Designing a nanobody against 3-oxoacyl-[acyl-carrier-protein] reductase

A methionine sits on a surface loop of our target, offering a binder both a greasy side chain and a stretch of backbone to pair with. The target is a plant 3-oxoacyl-[acyl-carrier-protein] reductase, or possibly one domain of it.

The target sequence is: MGENQVLNQLEPWSELKDKVVLLTGASSGIGREVCLDLGKAGCKIIAAARRVDRLEFLCSEINSLSSTGIMLAAPFELDVSSDAATIQKAVKQAWDIFGKIYVLINNAGIRGNVKTCLDLSEDEWDRVFRTNLTGAWLVSKYVCSLMRDPKRGGSVINVSSIADDGY

The starting nanobody, 118 residues long, is: QVQLVETGGGLVQPGGSLKLSCAASGSISSFDRVGWYRQAPGKQRELVATMWGGRAMVSEDSVKGRFTISRDNAKNTVYLQMNSLKPEDTAVYYCNALPWRYGGVNYWGQGTQVTVSS

Predicted complex (target, then binder):
């Protein structure tokens, strides 16, 4: 009896079983590892990034965890630096894969070239801003709009790297 | 452009079987994912079964063991075999194809009605 309670306390991901998660920036680094962990927990994952070839390999790996043939992961092309109309259409298409999204994980981001502030070009600054801030906001805006339809709530999680690029 | 046409729907008694077919106007071997969705009255369209990466997968336990997706690339056709049908399987069933490459359009058929009632 106590063994079951200890195991339940060590499986925090079990609350997300069967929940649908959209994760941006899923093709490498932290995003890839989070997708693998969510898959092991039985979540359904929409793995989104610009490079679908990497997503296809990741999602195939996650789907191999399904012993019963239930689909756990789907790749989805999403460039969070795209304009608002493009992101809105993409978010609706992503939603339609499973008919819902319960959690959005904003993980897409880029680090500008390693330079002093005097050497950063305006174009490089705009690209970083577009991806890291505006893109995350637009994806969140359109996902939350779909979540707020009177069905159920949801969660948005923003991933940031404060001081380290060692992943 | 690719066109998808579903056939094989109809009225069937509970416990019966139907086989849906989806004929494609272009080669389906070029699509990364093909699948079947359904939409019951008053509900959102939901995934039923998909074939991706050579693997057949279903959406939920409620259709596992009853529904099987397959495809025949030589005939450019995707199938959904539905067995042990229940009244809750009543819906319009749609075929879907998603191309391998970005910027492609999701291709949807017009749908075929499946009605399970006594």
């Amino acid at each position: 009896m106590g063994e079951n309670q200890v195991l339940n306390q060590l499986e925090p991901w079990s609350e997300l079983k069967d929940k649908v998660v959209l994760l941006t920036g899923a093709s490498s680094g932290i995003g890839r590892e989070v997708c693998l962990d969510l898959g092991k927990a039985g979540c359904k994952i929409i793995a989104a990034a610009r490079r679908v070839d990497r997503l296809e390999f990741l999602c195939s790996e996650i789907n191999s965890l399904s012993s019963t043939g239930i689909m756990l992961a789907a790749p989805f092309e999403l460039d969070v630096s795209s304009d608002a109309a493009t992101i809105q259409k993409a978010v609706k298409q992503a939603w339609d894969i499973f008919g819902k999204i319960y959690v959005l994980i904003n993980n897409a981001g880029i680090r500008g070239n390693v330079k002093t502030c005097l050497d950063l070009s305006e174009d490089e600054w705009d690209r970083v801003f577009r991806t890291n801030l505006t893109g995350a906001w637009l994806v969140s805006k359109y996902v939350c709009s779909l979540m707020r339809d009177p069905k159920r709530g949801g969660s948005v999680i923003n991933v940031s790297s404060i001081a380290d690029d060692g992943y | 452009q690719v066109q998808l046409v579903e056939t094989g729907g109809g009225l069937v008694q509970p416990g019966g079987s139907l086989k849906l077919s989806c004929a494609a106007s272009g080669s389906i071997s070029s699509f990364d994912r093909v699948g079947w969705y359904r939409q019951a009255p008053g509900k959102q369209r939901e995934l039923v079964a998909t074939m991706w990466g050579g693997r057949a997968m279903v959406s939920e336990d409620s259709v596992k063991g009853r529904f099987t997706i397959s495809r025949d690339n030589a005939k450019n056709t995707v199938y959904l075999q539905m067995n042990s049908l229940k009244p809750e399987d009543t819906a319009v069933y749609y075929c879907n194809a998603l191309p391998w490459r970005y910027g492609g359009v999701n291709y949807w058929g017009q749908g075929t009605q499946v009605t399970v009632s006594s």

All structures and outcomes here are computational predictions, not measurements, with binding judged by how a model rates the interface. Residues are numbered sequentially along each chain, without an antibody numbering scheme.

The target's loop methionine is M71. In the starting design, our first lead, the binder's CDR2 gathers around it, while CDR1 lies near the target's E56 and CDR3 reaches its E77. Each mutant is made from the current lead and compared with it.

What happens if we change neighboring CDR2 residues with V58T+S59Y? The mutant scores below the current lead. The binder's V58 pairs backbone to backbone with the target's G69 and M71, and the backbone of S59 hydrogen-bonds to the target's K44. Threonine and tyrosine could in principle keep those bonds, yet the mutant cannot be placed reliably. Side chains may matter even where the backbone makes the contact.

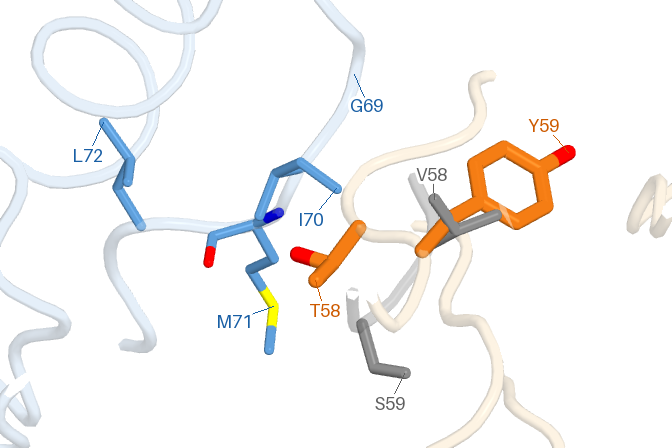
V58T+S59Y is overlaid on the earlier pose near target residues G69 to L72, with old side chains gray, new ones orange and the target's residues blue. Throughout, dashed lines are the polar contacts of just the one model drawn; a bond that most other predictions lack is treated as absent in the text.

How does a smaller residue in CDR3 fare, with Y102T? It is predicted to weaken binding. The tyrosine rests against the target's E77, and with threonine the model finds no convincing arrangement. In this version of the loop, the ring may help hold CDR3 against the target.

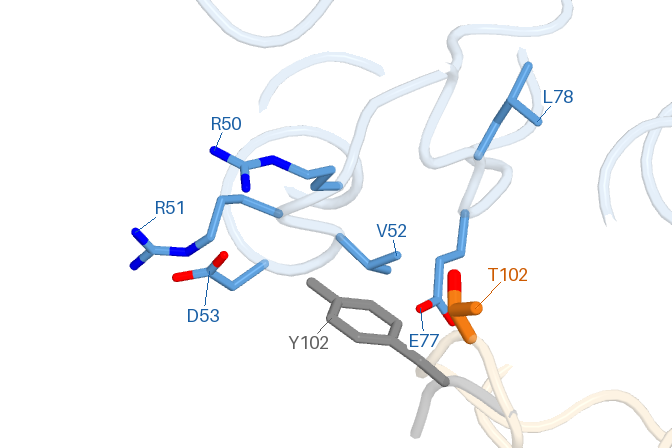
Y102T is overlaid on the earlier pose near the target's V52, E77 and L78.

What about altering charged residues, with D32E+R55E? This pair scores below the current lead. D32 in CDR1 sits close to the target's E56, and glutamate preserves that pairing of like charges. R55 in CDR2 only grazes the target's N63, S64 and S66. A more negative binder may be unwelcome here, but the mutant's position is uncertain and neither mutation is isolated.

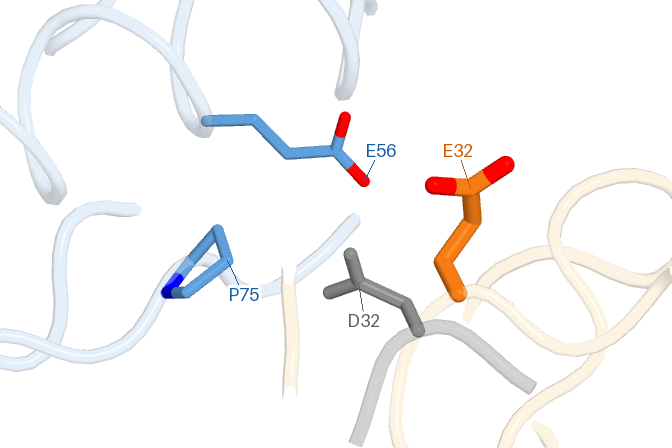
D32E is shown with the target's E56 and P75.

Suppose we bring charges into CDR2 with W52E+M57R: what follows? Predicted binding weakens. The binder's W52 lies against the target's C59 and P75, and its M57 against G69 and M71. Those largely nonpolar partners offer little to repay a charged group for shedding water, which plausibly explains why no dependable complex emerges.

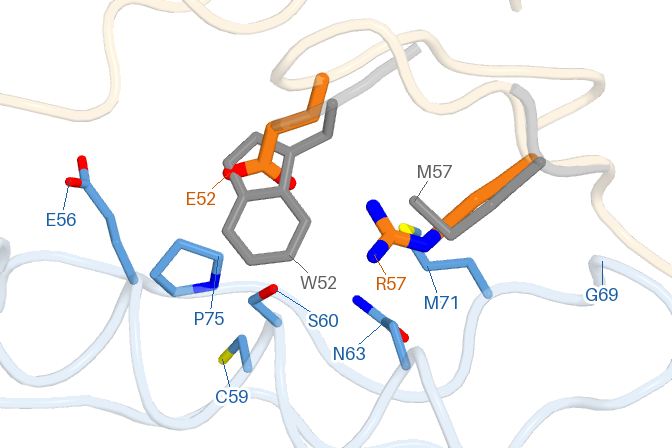
W52E+M57R is overlaid on the earlier pose near the target's C59, G69, M71 and P75.

What would you expect from S59R+Y102F? It scores below the current lead. Arginine puts a positive charge where the binder meets the target's K44, while phenylalanine removes the hydroxyl from the ring beside the target's E77. Repulsion from the lysine is a reasonable guess, but without a trustworthy pose we cannot divide the blame.

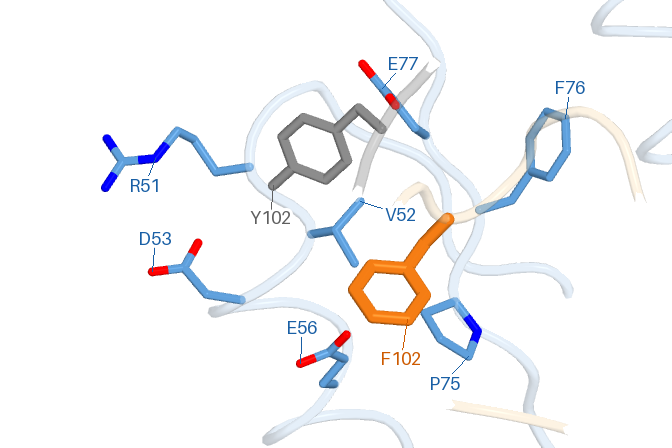
Y102F is overlaid on the earlier pose near the target's V52, F76 and E77.

Can we move a negative charge from CDR1 to CDR2, with D32Y+V58E? The move is predicted to weaken binding. Tyrosine removes the like charge near the target's E56, but glutamate lands on the position that pairs with the target's G69 and M71. The mutant has no clear placement, so any benefit from the first mutation is hidden.

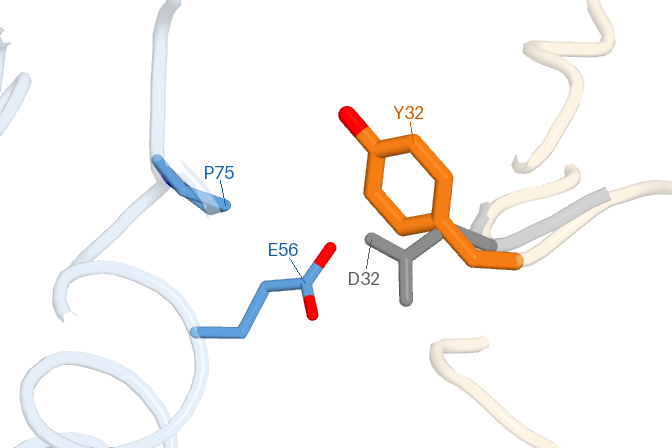
D32Y is overlaid on the earlier pose beside the target's E56 and P75.

How does CDR2 respond to M57L+S59D? The mutant scores below the current lead. Leucine keeps position 57 hydrophobic beside the target's G69 and M71, and aspartate might attract the target's K44, yet the model cannot settle on a complex. The original bond to K44 uses the binder's backbone, so nothing guarantees that a new side chain would point toward the lysine.

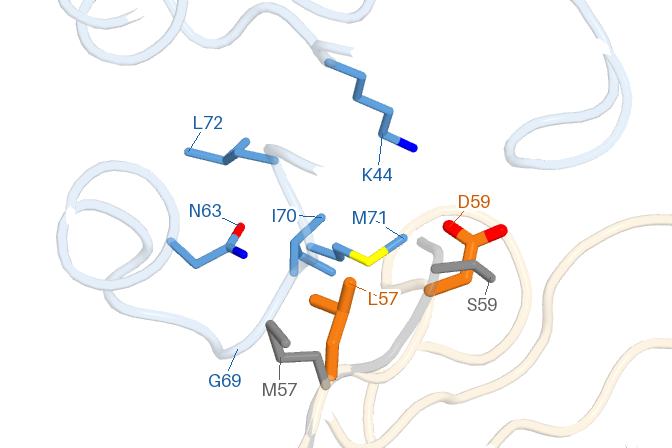
M57L+S59D is overlaid on the earlier pose near the target's K44, G69 and M71.

And V58H+Y102E, which spans CDR2 and CDR3? Binding is computed to be weaker. Histidine puts a polar ring at the backbone pairing with the target's G69 and M71, and glutamate replaces the tyrosine beside the target's acidic E77. Either could be disruptive, and the resulting geometry is too uncertain to say which.

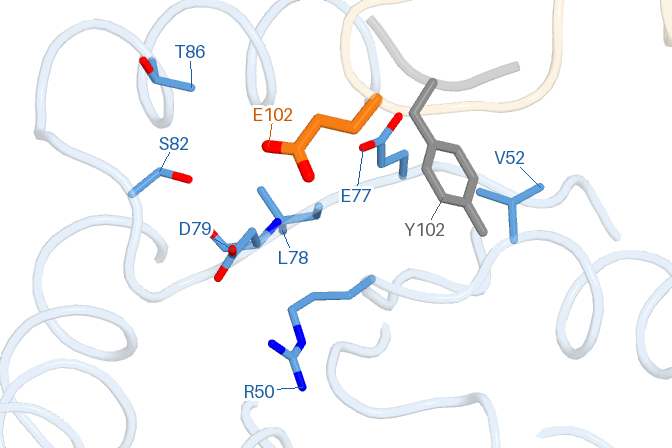
Y102E is overlaid on the earlier pose near the target's R50, E77 and D79.

What does swapping one aromatic for another in CDR3 do, with W100F? It is predicted to strengthen binding. The tryptophan only brushes the target's E56. Phenylalanine nestles against the target's A74 and P75, and its backbone hydrogen-bonds to the backbone of E77. The smaller ring apparently lets CDR3 lie along this target strand. We carry W100F forward in the current lead.

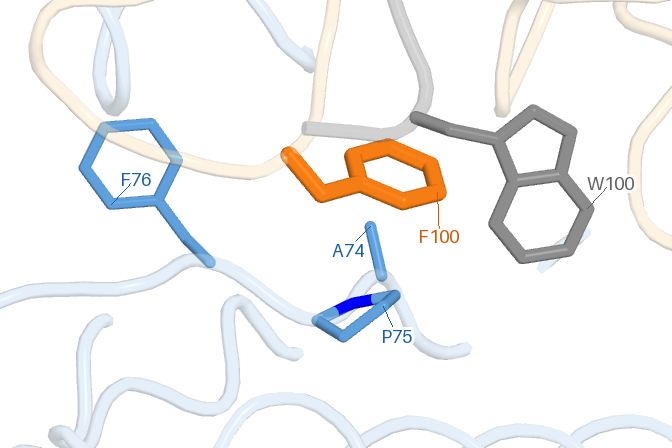
W100F is shown with the target's A74, P75 and F76, the old binder overlaid on the new pose.

Would a pair of leucines, M57L+V58L, suit CDR2? This mutant scores below the current lead. The binder's M57 now touches the target's N63 and M71, and V58 keeps its backbone pairing, but the mutant cannot be docked with confidence. Both mutants containing M57L have lost ground, hinting that flexible methionine fits better than branched leucine, though neither tests it alone.

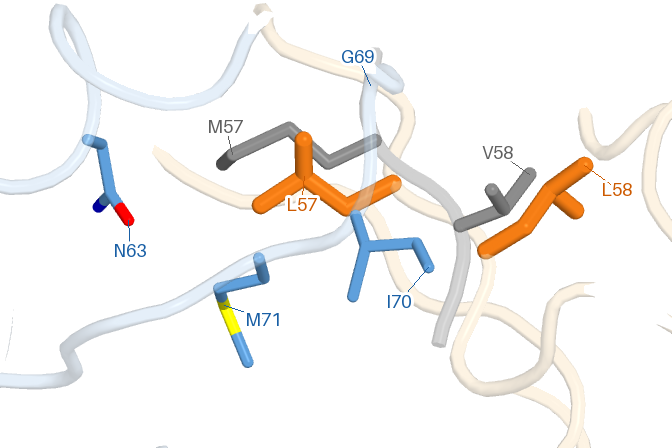
M57L+V58L is shown with the target's N63, G69, I70 and M71.

What if we enlarge two small residues, with A56L+G104Q? The result scores far below the current lead. A56 in CDR2 has no lasting contact, whereas G104 in CDR3 hydrogen-bonds through its backbone to the target's Q93. No reliable pose survives. Glutamine may disfavor a loop shape that glycine allows, or leucine may crowd CDR2.

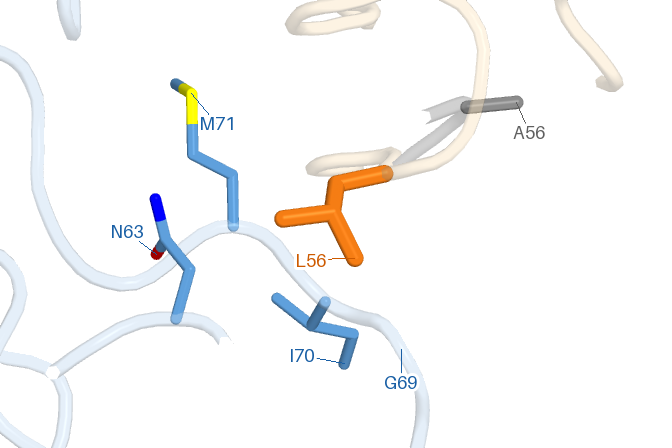
A56L is shown near the target's N63, G69, I70 and M71.

What comes of R33M+P99S, in CDR1 and CDR3? It is predicted to strengthen binding greatly. Neither original residue holds a steady contact. The new M33 leans on the target's M71, S99 lightly touches the target's F76, and the binder's R101 gains contact with the target's V52. Methionine probably suits this nonpolar patch better than arginine, and losing proline may let CDR3 relax. We cannot separate their contributions, and both join W100F in the current lead.

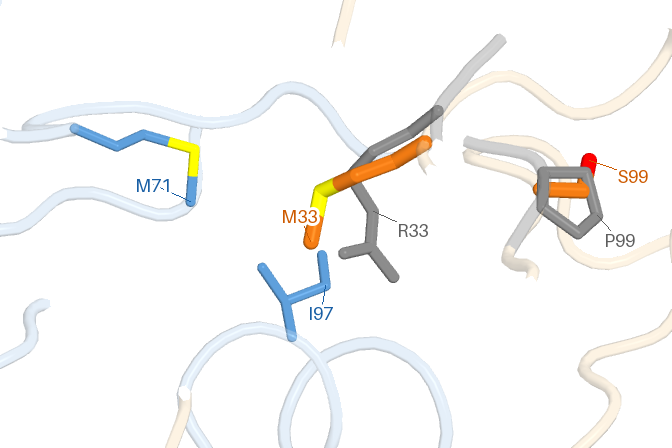
R33M+P99S is shown with the target's M71 and I97.

Would an aromatic ring serve at another CDR3 position, with R101F? It scores far below the current lead. Arginine's contact with the target's V52 might suggest a hydrophobic site, but phenylalanine leaves the complex poorly defined. That contact does not explain the loss. Arginine's flexibility, or its charge near the target's E77, may matter.

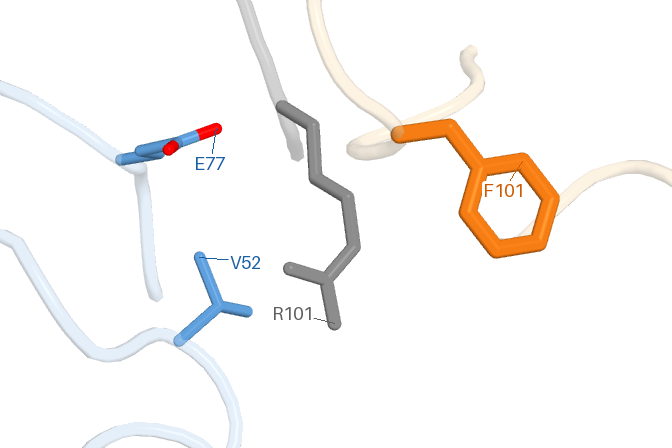
R101F is overlaid on the earlier pose beside the target's V52 and E77.

How about adding opposite charges, with T50E+Y102K? Predicted binding weakens sharply. T50 in CDR2 touches the target's M71, and Y102 by now lies among the target's F76, E77, L78, T86 and A90. The mutant has no credible placement. Charge beside M71 is probably costly, and lysine may be a poor substitute for the ring even with E77 nearby.

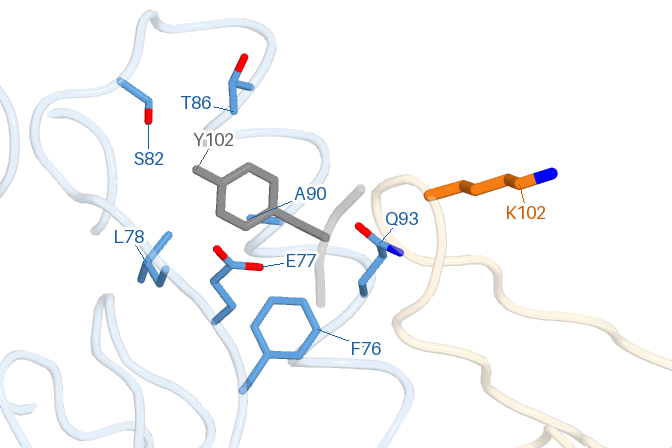
Y102K is overlaid on the earlier pose near the target's F76, E77, L78, T86 and A90.

Where does V58L+Y102D land? It scores far below the current lead. L58 retains the backbone pairing with the target's G69 and M71. D102 makes a backbone hydrogen bond to the target's E77 but gives up the tyrosine's broad packing. The binder's M57 also loses the target's G69, and its L98 loses I97. Placing an acid beside E77 may unsettle the interface.

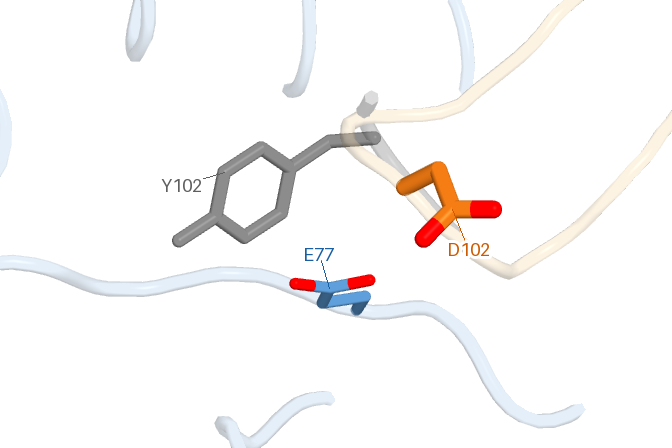
Y102D is shown with the target's E77, the old binder overlaid on the new pose.

And where does V58L+Y102T land? It scores above the current lead. L58 again keeps the backbone pairing. T102 bonds through its backbone to the target's E77, while its hydroxyl bonds to the backbone of E77. The binder's W52 trades the target's C59 for M71 and A74, and R101 gains a backbone bond to the target's Q93, although the binder's T50 and M57 lose the target's M71 and G69, respectively. Both mutations are kept.

This mutant differs from the previous one only at position 102, so threonine is clearly preferred to aspartate, probably because it is neutral and can donate a hydrogen bond. Yet Y102T alone scores below the starting design. The intervening mutations may have positioned CDR3 to use the hydroxyl, and V58L may also contribute.

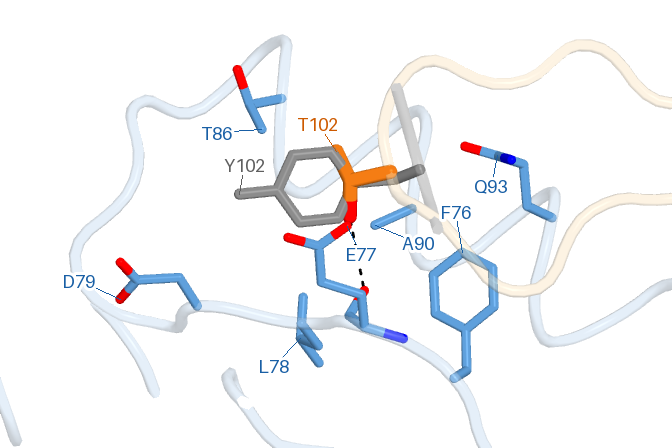
Y102T is shown with the target's F76, E77, L78 and Q93.

The best design is therefore R33M+V58L+P99S+W100F+Y102T, which scores far above the start and has a confidently predicted interface.

Its sequence is: QVQLVETGGGLVQPGGSLKLSCAASGSISSFDMVGWYRQAPGKQRELVATMWGGRAMLSEDSVKGRFTISRDNAKNTVYLQMNSLKPEDTAVYYCNALSFRTGGVNYWGQGTQVTVSS

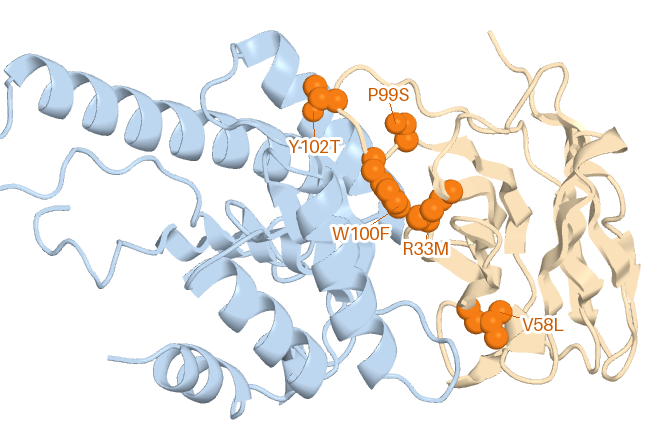
The whole final complex shows the target in pale blue and the binder in pale orange, with side chains that differ from the start as orange spheres.

So what does this target want from a binder? The predictions favor nonpolar side chains around its M71, supplied by the binder's M33, W52 and M57. Beside them, the binder's L58 pairs with the backbone of the target's G69 and M71, a job valine also does, and S59 offers its backbone to the target's K44. Along the target strand from A74 to E77, they favor phenylalanine over tryptophan at binder position 100 and, in the remodeled loop, threonine at 102. Arginine at 101 and glycine at 104, whose backbones both reach the target's Q93, are worth keeping. The binder's Y37, L47, L98, N106 and W108 cover the target's D96 to F98, though no mutant tests them.

The predictions argue against a charge at binder position 102, phenylalanine at 101, and new charges in CDR2 around the target's M71, bearing in mind that most of this evidence comes from paired mutations. They also favor retesting a rejected mutation once its neighbors have changed.